# Exploring the interface of a minibinder against MlaB

The target is MlaB from Marinospirillum, the STAS-domain component of the Mla ABC-type transporter.

Target sequence: MKARLSSLALATWKLSGEVDRDQAAALVAALEIRTGENPCVDLLEASGGAALLLVLLSWYRECENRGVKLTLTNPSEQLMKVAELSDLHQLLPFTRQTAAG

Starting binder sequence: MSEEEQEDADFERFLRLLRRLRRALIAGSPEEVTRTFRELWALAQILEVEGERRFIRKWERRNR

Co-folded model of the target and the binder:
């Protein structure tokens, strides 16, 4: 129910649950970004509206500041539509799950 | 203005702020990014997922 960010492997993360504004600051802080490692966050089980998108944008900003490349896999249809309406789909690094796990 | 129209206006403003944030991120303007994020977070406190879905459905009908 409540959103949780889990480390699955080196630089590999999963966001699950519903992101609301009460959790957003903690989620922003929870992604450990290390020099030389490009984080990948799986969104398959993540839900949430505006708060989720803002968490993702915050992670994108921090990765850019540190010179590493964020990848976001399996975004929901709604998340993609909001991104497209706001032209963020070209900035945010969404990808399909065609890469084998 | 109806409740639905207010929700639509709030979501349209959210989209405009997102576009402003995108420009600030590309331009590398930390002050503008910080300021725009604050506005976005404040607006996110009143937006509801169901209203966002309804807005997108209506927008898709008008732009087909």
């Amino acid at each position: 129910m409540k959103a949780r960010l889990s480390s699955l492997a080196l630089a590999t993360w999963k966001l699950s649950g519903e992101v609301d504004r009460d959790q957003a600051a903690a989620l922003v802080a929870a992604l450990e970004i290390r020099t030389g490692e490009n984080p990948c966050v799986d969104l398959l089980e993540a839900s949430g509206g505006a708060a989720l998108l803002l968490v993702l944008l915050s992670w994108y900003r921090e990765c850019e500041n540190r010179g590493v490349k964020l990848t976001l896999t399996n975004p929901s249809e709604q998340l993609m539509k909001v991104a497209e309406l706001s032209d963020l789909h070209q900035l945010l690094p969404f990808t399909r799950q065609t890469a084998a796990g | 203005m109806s409740e639905e129209e207010q929700e639509d206006a709030d979501f349209e403003r959210f989209l405009r702020l997102l576009r402003r944030l995108r420009r600030a991120l590309i331009a590398g303007s930390p002050e503008e990014v910080t300021r725009t994020f604050r506005e976005l977070w404040a607006l996110a406190q009143i937006l509801e997922v169901e209203g966002e879905r309804r807005f997108i459905r209506k927008w898709e009908r008008r732009n087909r």

All structures and binding outcomes described here are computed predictions, not measurements.

## Around the target's Ala50, Leu54 and Ser86

The first candidate is Phe14His + Gln45Leu + Glu52Arg. In the starting binder, Phe14 rests against target Ala50 and Leu54, Gln45 makes a backbone hydrogen bond to target Arg21, and Glu52 hydrogen-bonds to the backbone of target Ala50. Of the two designs, the starting one is predicted to bind far better. The candidate cannot be placed reliably on the target, so its contacts offer no explanation.

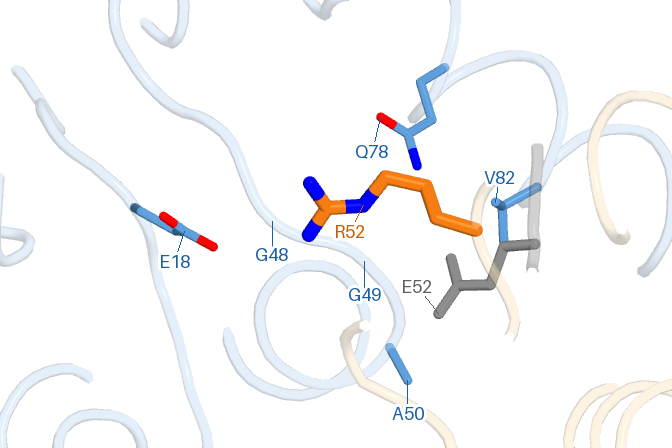
Glu52Arg near target Gly49, Ala50, Gln78 and Val82, with the old side chain gray, the new one orange and target residues blue. The close-ups each come from a single predicted structure, whose polar contacts are dashed; some don't hold up in repeat predictions, and the text doesn't count them.

Next is Phe11Tyr + Leu18Asn + Val49His. Binder Phe11 touches target Val82, Leu18 sits among target Leu53, Ser86 and Leu88, and Val49 grazes target Gly48 and Gly49. The predicted direction for binding is steeply downward. Asn18 hydrogen-bonds to target Ser86 and His49 to target Glu18, but position 18 loses target Leu53, and binder Phe14 loses target Leu54. The new hydrogen bonds probably cannot repay the lost nonpolar contact.

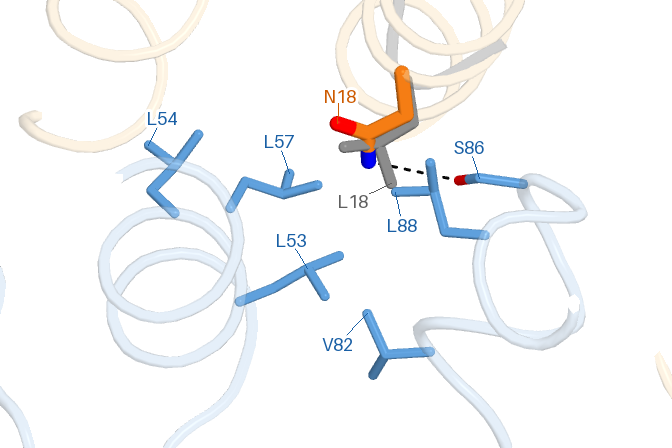
Leu18Asn with target Leu53, Ser86 and Leu88.

In Phe37Met + Ile46Leu + Glu48Thr, only Phe37 starts with steady contacts, lying against target Leu57, Ser58 and Arg61. These substitutions make the design bind better in the prediction, and all three are carried forward in the best design so far. Met37 only brushes target Leu54 and Ser58, while binder Pro30 gains a backbone hydrogen bond to target Arg61. A flexible methionine may let the second helix settle differently, but no substitution can be credited alone.

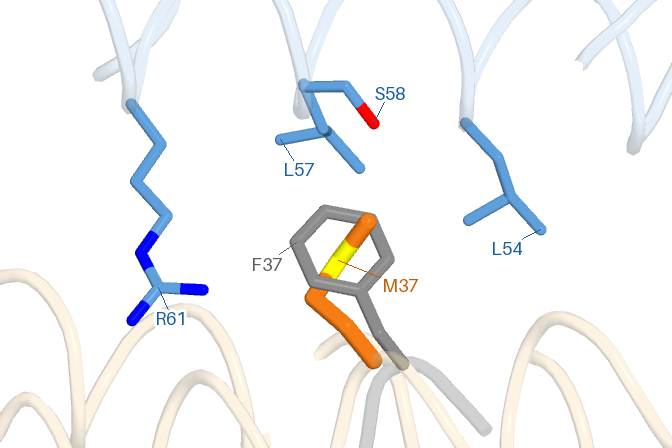
Phe37Met with target Leu54, Leu57, Ser58 and Arg61.

Phe14Asn + Trp41Ile replaces two binder aromatics that meet target Leu54, with Phe14 also touching target Ala50 and Trp41 target Ala24. If we introduce this pair, we can expect much looser binding. Asn14 hardly reaches target Ala50, and Ile41 only skims target Leu54. The smaller side chains probably leave this nonpolar patch poorly covered.

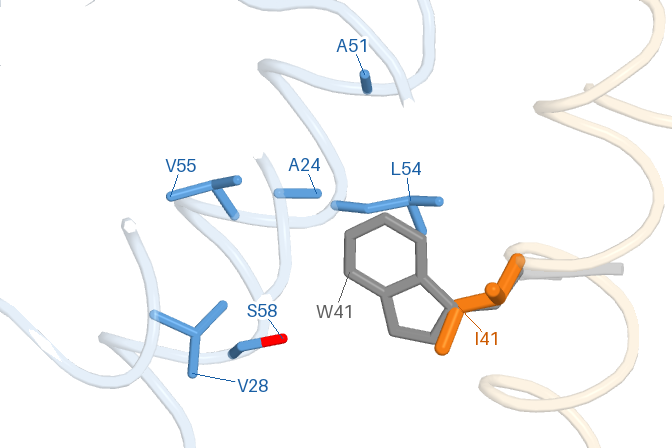
Trp41Ile with target Ala24, Val28 and Leu54.

## The binder's third helix and its neighbours

Glu52His + Arg53Tyr changes adjacent residues of the third helix. Binder Glu52 lies against target Gly49 and Ala50, hydrogen-bonding to the latter's backbone, while Arg53 hydrogen-bonds to target Gln78. This candidate is one to drop, with far worse predicted binding. His52 keeps those contacts and adds target Val82, whereas Tyr53 touches target Gln78 without the bond. That lost bond or the removed charges could matter, but the contacts do not readily explain so large a fall.

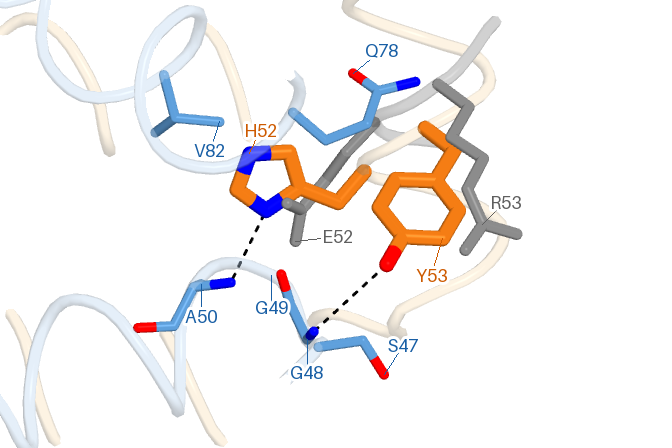
Glu52His + Arg53Tyr with target Gly49, Ala50, Gln78 and Val82.

Phe14Leu + Leu40Gln + Trp59Ile alters binder Phe14 and Leu40, which both contact target Leu54, and Trp59, which leans on target Leu85. The bottom line is much poorer predicted binding. Leu14 keeps target Ala50 but loses Leu54, Gln40 puts a polar side chain against that same leucine, and Ile59 scarcely meets target Leu85. Poorer nonpolar cover for target Leu54 is again a plausible cause.

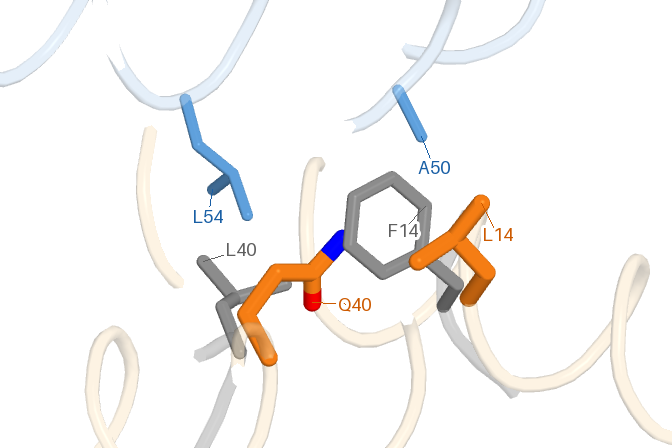
Phe14Leu + Leu40Gln with target Ala50 and Leu54.

The next candidate is Arg19Leu + Leu21Met + Glu52Arg. Binder Arg19 and Glu52 hydrogen-bond to the target backbone at Leu85 and Ala50 respectively, and Leu21 touches target Leu57. Between this candidate and the best design so far, the prediction strongly prefers the latter. Both backbone bonds disappear, Arg52 turns to target Gln78 and Val82, and Met21 makes only faint contact with target Leu57. An arginine side chain cannot accept a hydrogen bond as glutamate does, which may be part of the cost.

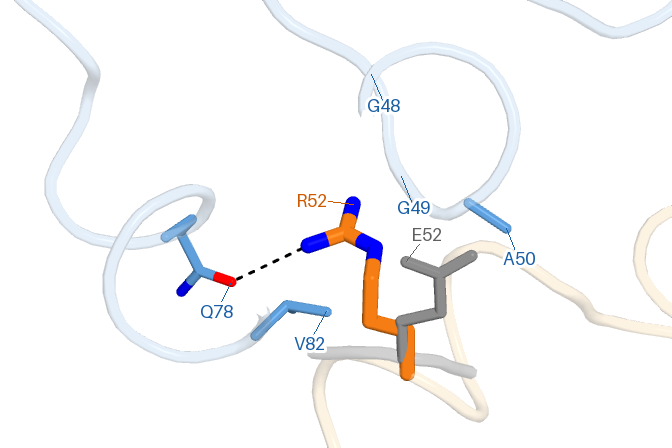
Glu52Arg with target Ala50, Gln78 and Val82.

Met37Gly + Glu52Tyr removes a binder side chain that grazes target Leu54 and Ser58, and replaces the glutamate bonded to target Ala50. In summary, predicted binding moves sharply downward. Gly37 has no stable contact, and Tyr52 spreads across target Gly49, Ala50, Gln78 and Val82 without the hydrogen bond. Glycine may also destabilize its helix. Since the His52 candidate keeps the bond and still fares badly, glutamate's charge or shape may matter too.

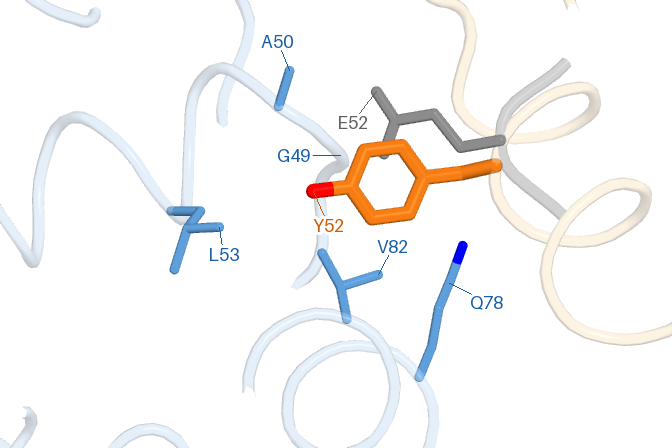
Glu52Tyr with target Gly49, Ala50, Gln78 and Val82.

## The rim and the centre of the interface

In Leu25Tyr + Glu60His, the original binder leucine touches target Leu91, and the glutamate forms a salt bridge with target Lys81. The pair makes the modelled design bind worse. Tyr25 reaches target Tyr60 as well as Leu91, but His60 has no steady partner. Binder Arg22 also slips off target Leu88, and Pro30 loses its bond to target Arg61. These losses seem to outweigh the added aromatic contact.

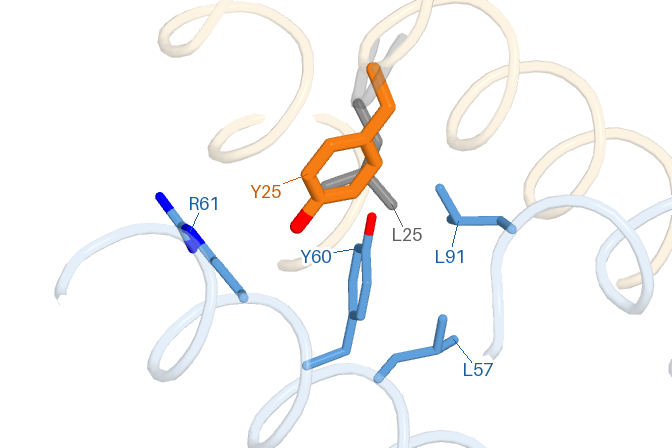
Leu25Tyr with target Tyr60, Arg61 and Leu91.

Phe11Val + Leu47Phe + Trp59Val changes binder residues that touch target Val82, Ala50 and Leu85 respectively. If we introduce it, we can expect roughly steady binding, so the best design so far stays in place. Val11 loses contact, Phe47 adds a backbone hydrogen bond to target Arg21, and Val59 still meets target Leu85. Binder Ile56 now touches target Val82 and Leu85, perhaps compensating. The rings at binder positions 11 and 59 appear dispensable, at least in this combination.

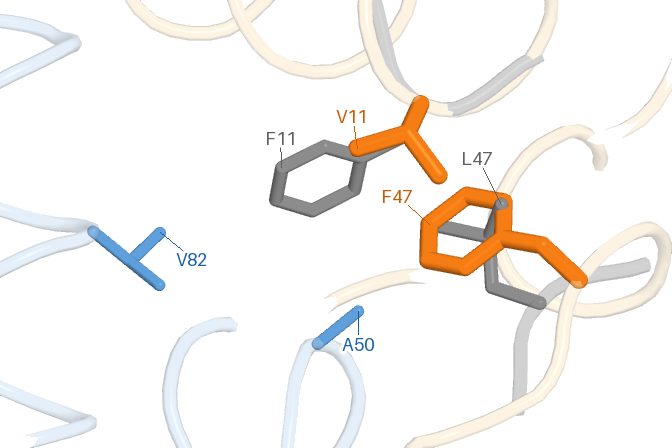
Phe11Val + Leu47Phe with target Ala50 and Val82.

Phe14Tyr + Leu18Ile + Trp59Leu revisits binder Phe14 over target Ala50 and Leu54, Leu18 among target Leu53, Ser86 and Leu88, and Trp59 on target Leu85. The candidate is set aside, being predicted to bind far worse. Tyr14 keeps its contacts and adds a hydrogen bond to the backbone of target Ala50, Leu59 retains its partner, and Ile18 loses target Leu53. Isoleucine branches closer to the backbone than leucine and may fit less well, though burying the tyrosine hydroxyl could also carry a cost.

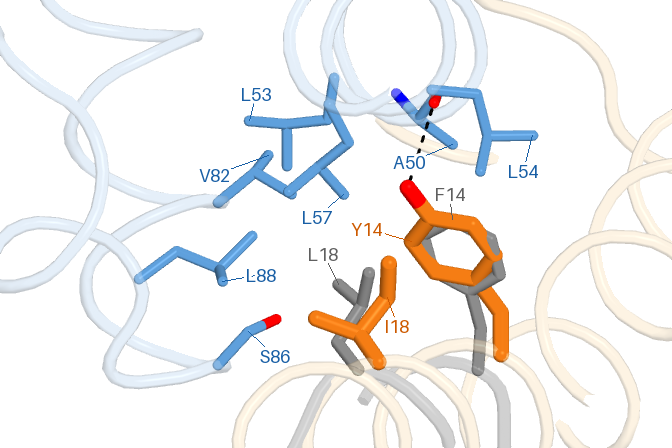
Phe14Tyr + Leu18Ile with target Ala50, Leu53, Leu54 and Leu88.

## The binder's first and second helices

In Pro30Gln + Val33Glu + Ile56Gln, binder Pro30 starts with a backbone hydrogen bond to target Arg61, Val33 rests against that arginine, and Ile56 lies along target Lys81. The upshot is poorer predicted binding. Glu33 forms a salt bridge with target Arg61, but Gln30 loses the backbone bond, and Gln56 touches target Gln78 and Lys81. An exposed salt bridge competes with water, so it may be worth less than the contacts it replaces.

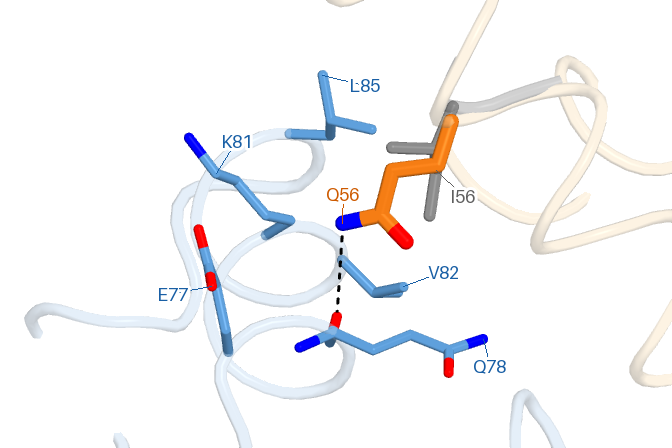
Ile56Gln with target Gln78, Lys81 and Val82.

Next comes Leu18Ile + Leu21Ile + Ala44Ser. Binder Leu18 and Leu21 reach target Leu53 and Leu57 respectively, while Ala44 lightly touches target Ala50 and Leu54. Of the two designs, the better predicted binder is the best design so far. Ile18 again misses target Leu53, Ile21 keeps target Leu57, and Ser44 just grazes target Arg21 and Leu54. The repeated loss suggests that shape matters at position 18, even between isomers.

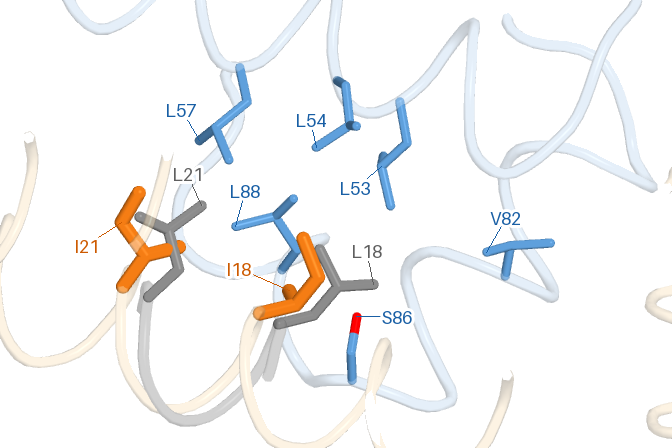
Leu18Ile + Leu21Ile with target Leu53, Leu57, Ser86 and Leu88.

Ala44Leu + Phe55Tyr enlarges the binder alanine that hardly reaches target Ala50 and Leu54, and changes a third-helix residue with no steady contact. The direction of predicted binding is upward, and both substitutions join the best design so far. Leu44 nestles against target Arg21, Ala50, Ala51 and Leu54. Nearby, binder Trp41 gains target Val28, and Leu47 gains a backbone hydrogen bond to target Arg21. Leucine plausibly fills space that alanine leaves empty. Tyr55 still has no steady contact, but its contribution cannot be separated.

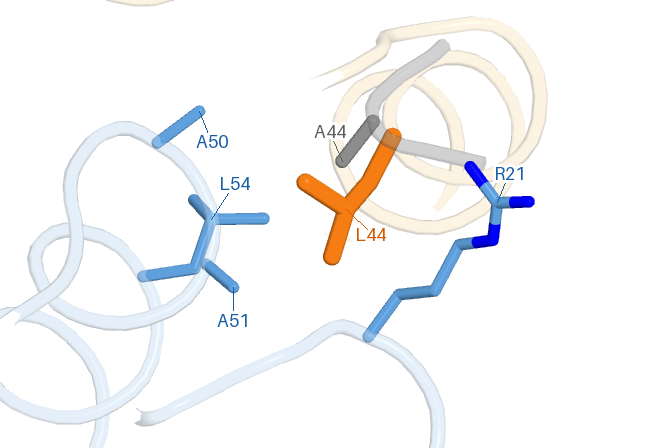
Ala44Leu with target Arg21, Ala50, Ala51 and Leu54.

## Along the target's Ser86, Asp87 and Leu88

Phe11Gln + Leu18Asp + Leu25Phe runs along the binder's first helix. Phe11 now only brushes target Val82, Leu18 sits among target Leu53, Ser86 and Leu88, and Leu25 touches target Tyr60 and Leu91. These substitutions are predicted to make the design bind far worse. No trustworthy bound arrangement emerges, so the new contacts are unknown. Placing a charged aspartate among leucines is a likely difficulty, because it must shed water with little in return.

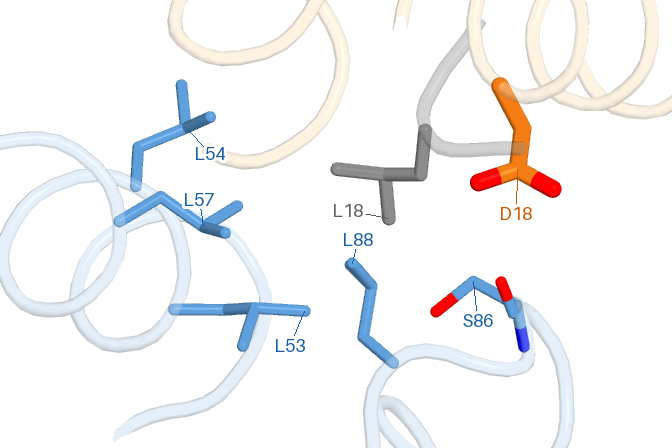
Leu18Asp, laid onto the earlier design's pose, with target Leu53, Ser86 and Leu88.

In Phe14Leu + Arg22Asn + Thr34Asp, binder Phe14 starts against target Ala50 and Leu54, Arg22 touches target Asp87 and Leu88 and bonds to the Asp87 backbone, and Thr34 hydrogen-bonds to target Arg61. If we make these changes, we can expect looser binding. Asn22 keeps the backbone bond but otherwise loses touch with target Asp87, and Asp34 forms a salt bridge with target Arg61. Leu14 once more fails to reach target Leu54, which may contribute to the decline.

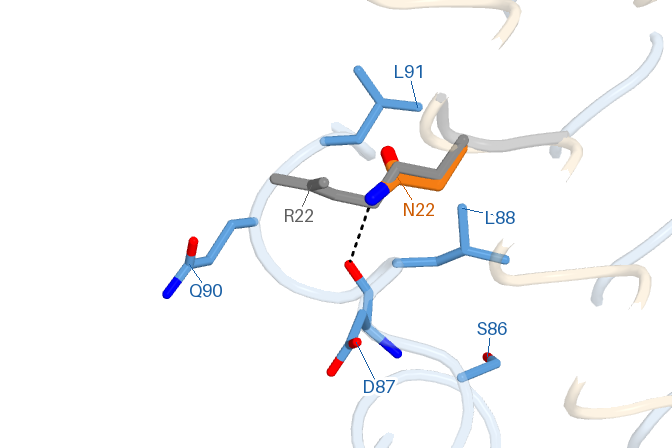
Arg22Asn with target Ser86, Asp87 and Leu88.

Leu18Phe + Arg19Glu replaces the binder leucine beside target Leu53, Ser86 and Leu88, and the arginine bonded to the backbone of target Leu85. This one is not a keeper, as its predicted binding is worse. Phe18 keeps the old contacts and adds target Ala50, Leu54 and Leu57, but Glu19 loses the hydrogen bond and binder Leu44 loses target Ala50. The ring may crowd its neighbours, or the cost may come from glutamate, whose side chain cannot donate a hydrogen bond to a backbone carbonyl.

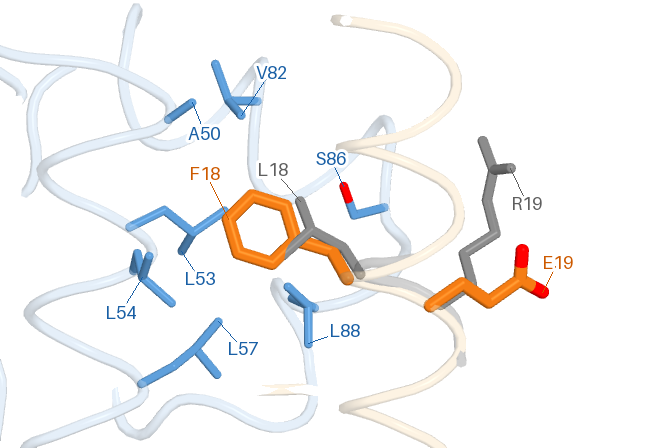
Leu18Phe + Arg19Glu with target Ala50, Leu53, Leu54, Ser86 and Leu88.

## The whole interface

The best design overall carries Phe37Met + Ala44Leu + Ile46Leu + Glu48Thr + Phe55Tyr. It is predicted to bind far better than the starting design, and its interface is modelled with confidence.

Final binder sequence: MSEEEQEDADFERFLRLLRRLRRALIAGSPEEVTRTMRELWALLQLLTVEGERRYIRKWERRNR

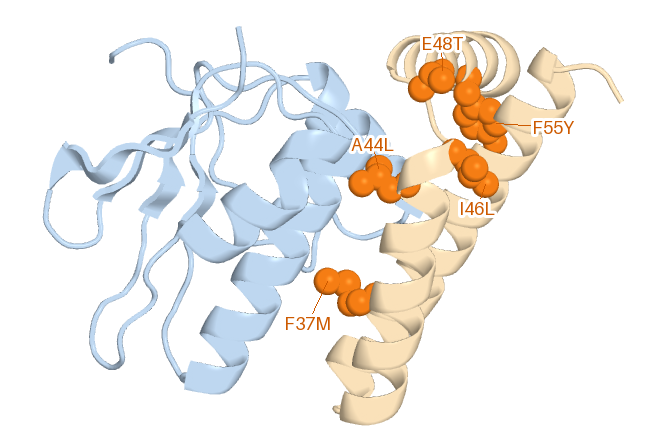
The final complex, with the target pale blue, the binder pale orange and side chains that differ from the start as orange spheres.

The predictions favor close nonpolar cover over target Ala50, Leu53, Leu54, Leu57 and Leu88, supplied by binder Phe14, Leu18, Leu21, Leu40, Trp41 and Leu44. Every candidate that replaces Phe14 or Leu18 fares worse, although each carries other substitutions too. The favored combinations have leucine in place of alanine at binder position 44 and methionine in place of phenylalanine at 37, while positions 11 and 59 accept valine in at least one setting.

Around this core, the predictions favor hydrogen bonds to the target backbone, with binder Arg19 and Arg22 as donors to target Leu85 and Asp87, and binder Glu52 as an acceptor from target Ala50. They also favor keeping binder Glu60 opposite target Lys81, and binder Pro30, Val33 and Thr34 beside target Arg61. They weigh against polar or charged groups in the core, smaller side chains at binder positions 14 and 41, isoleucine at 18, replacing Glu52, and giving up nonpolar contact in exchange for a new hydrogen bond or salt bridge.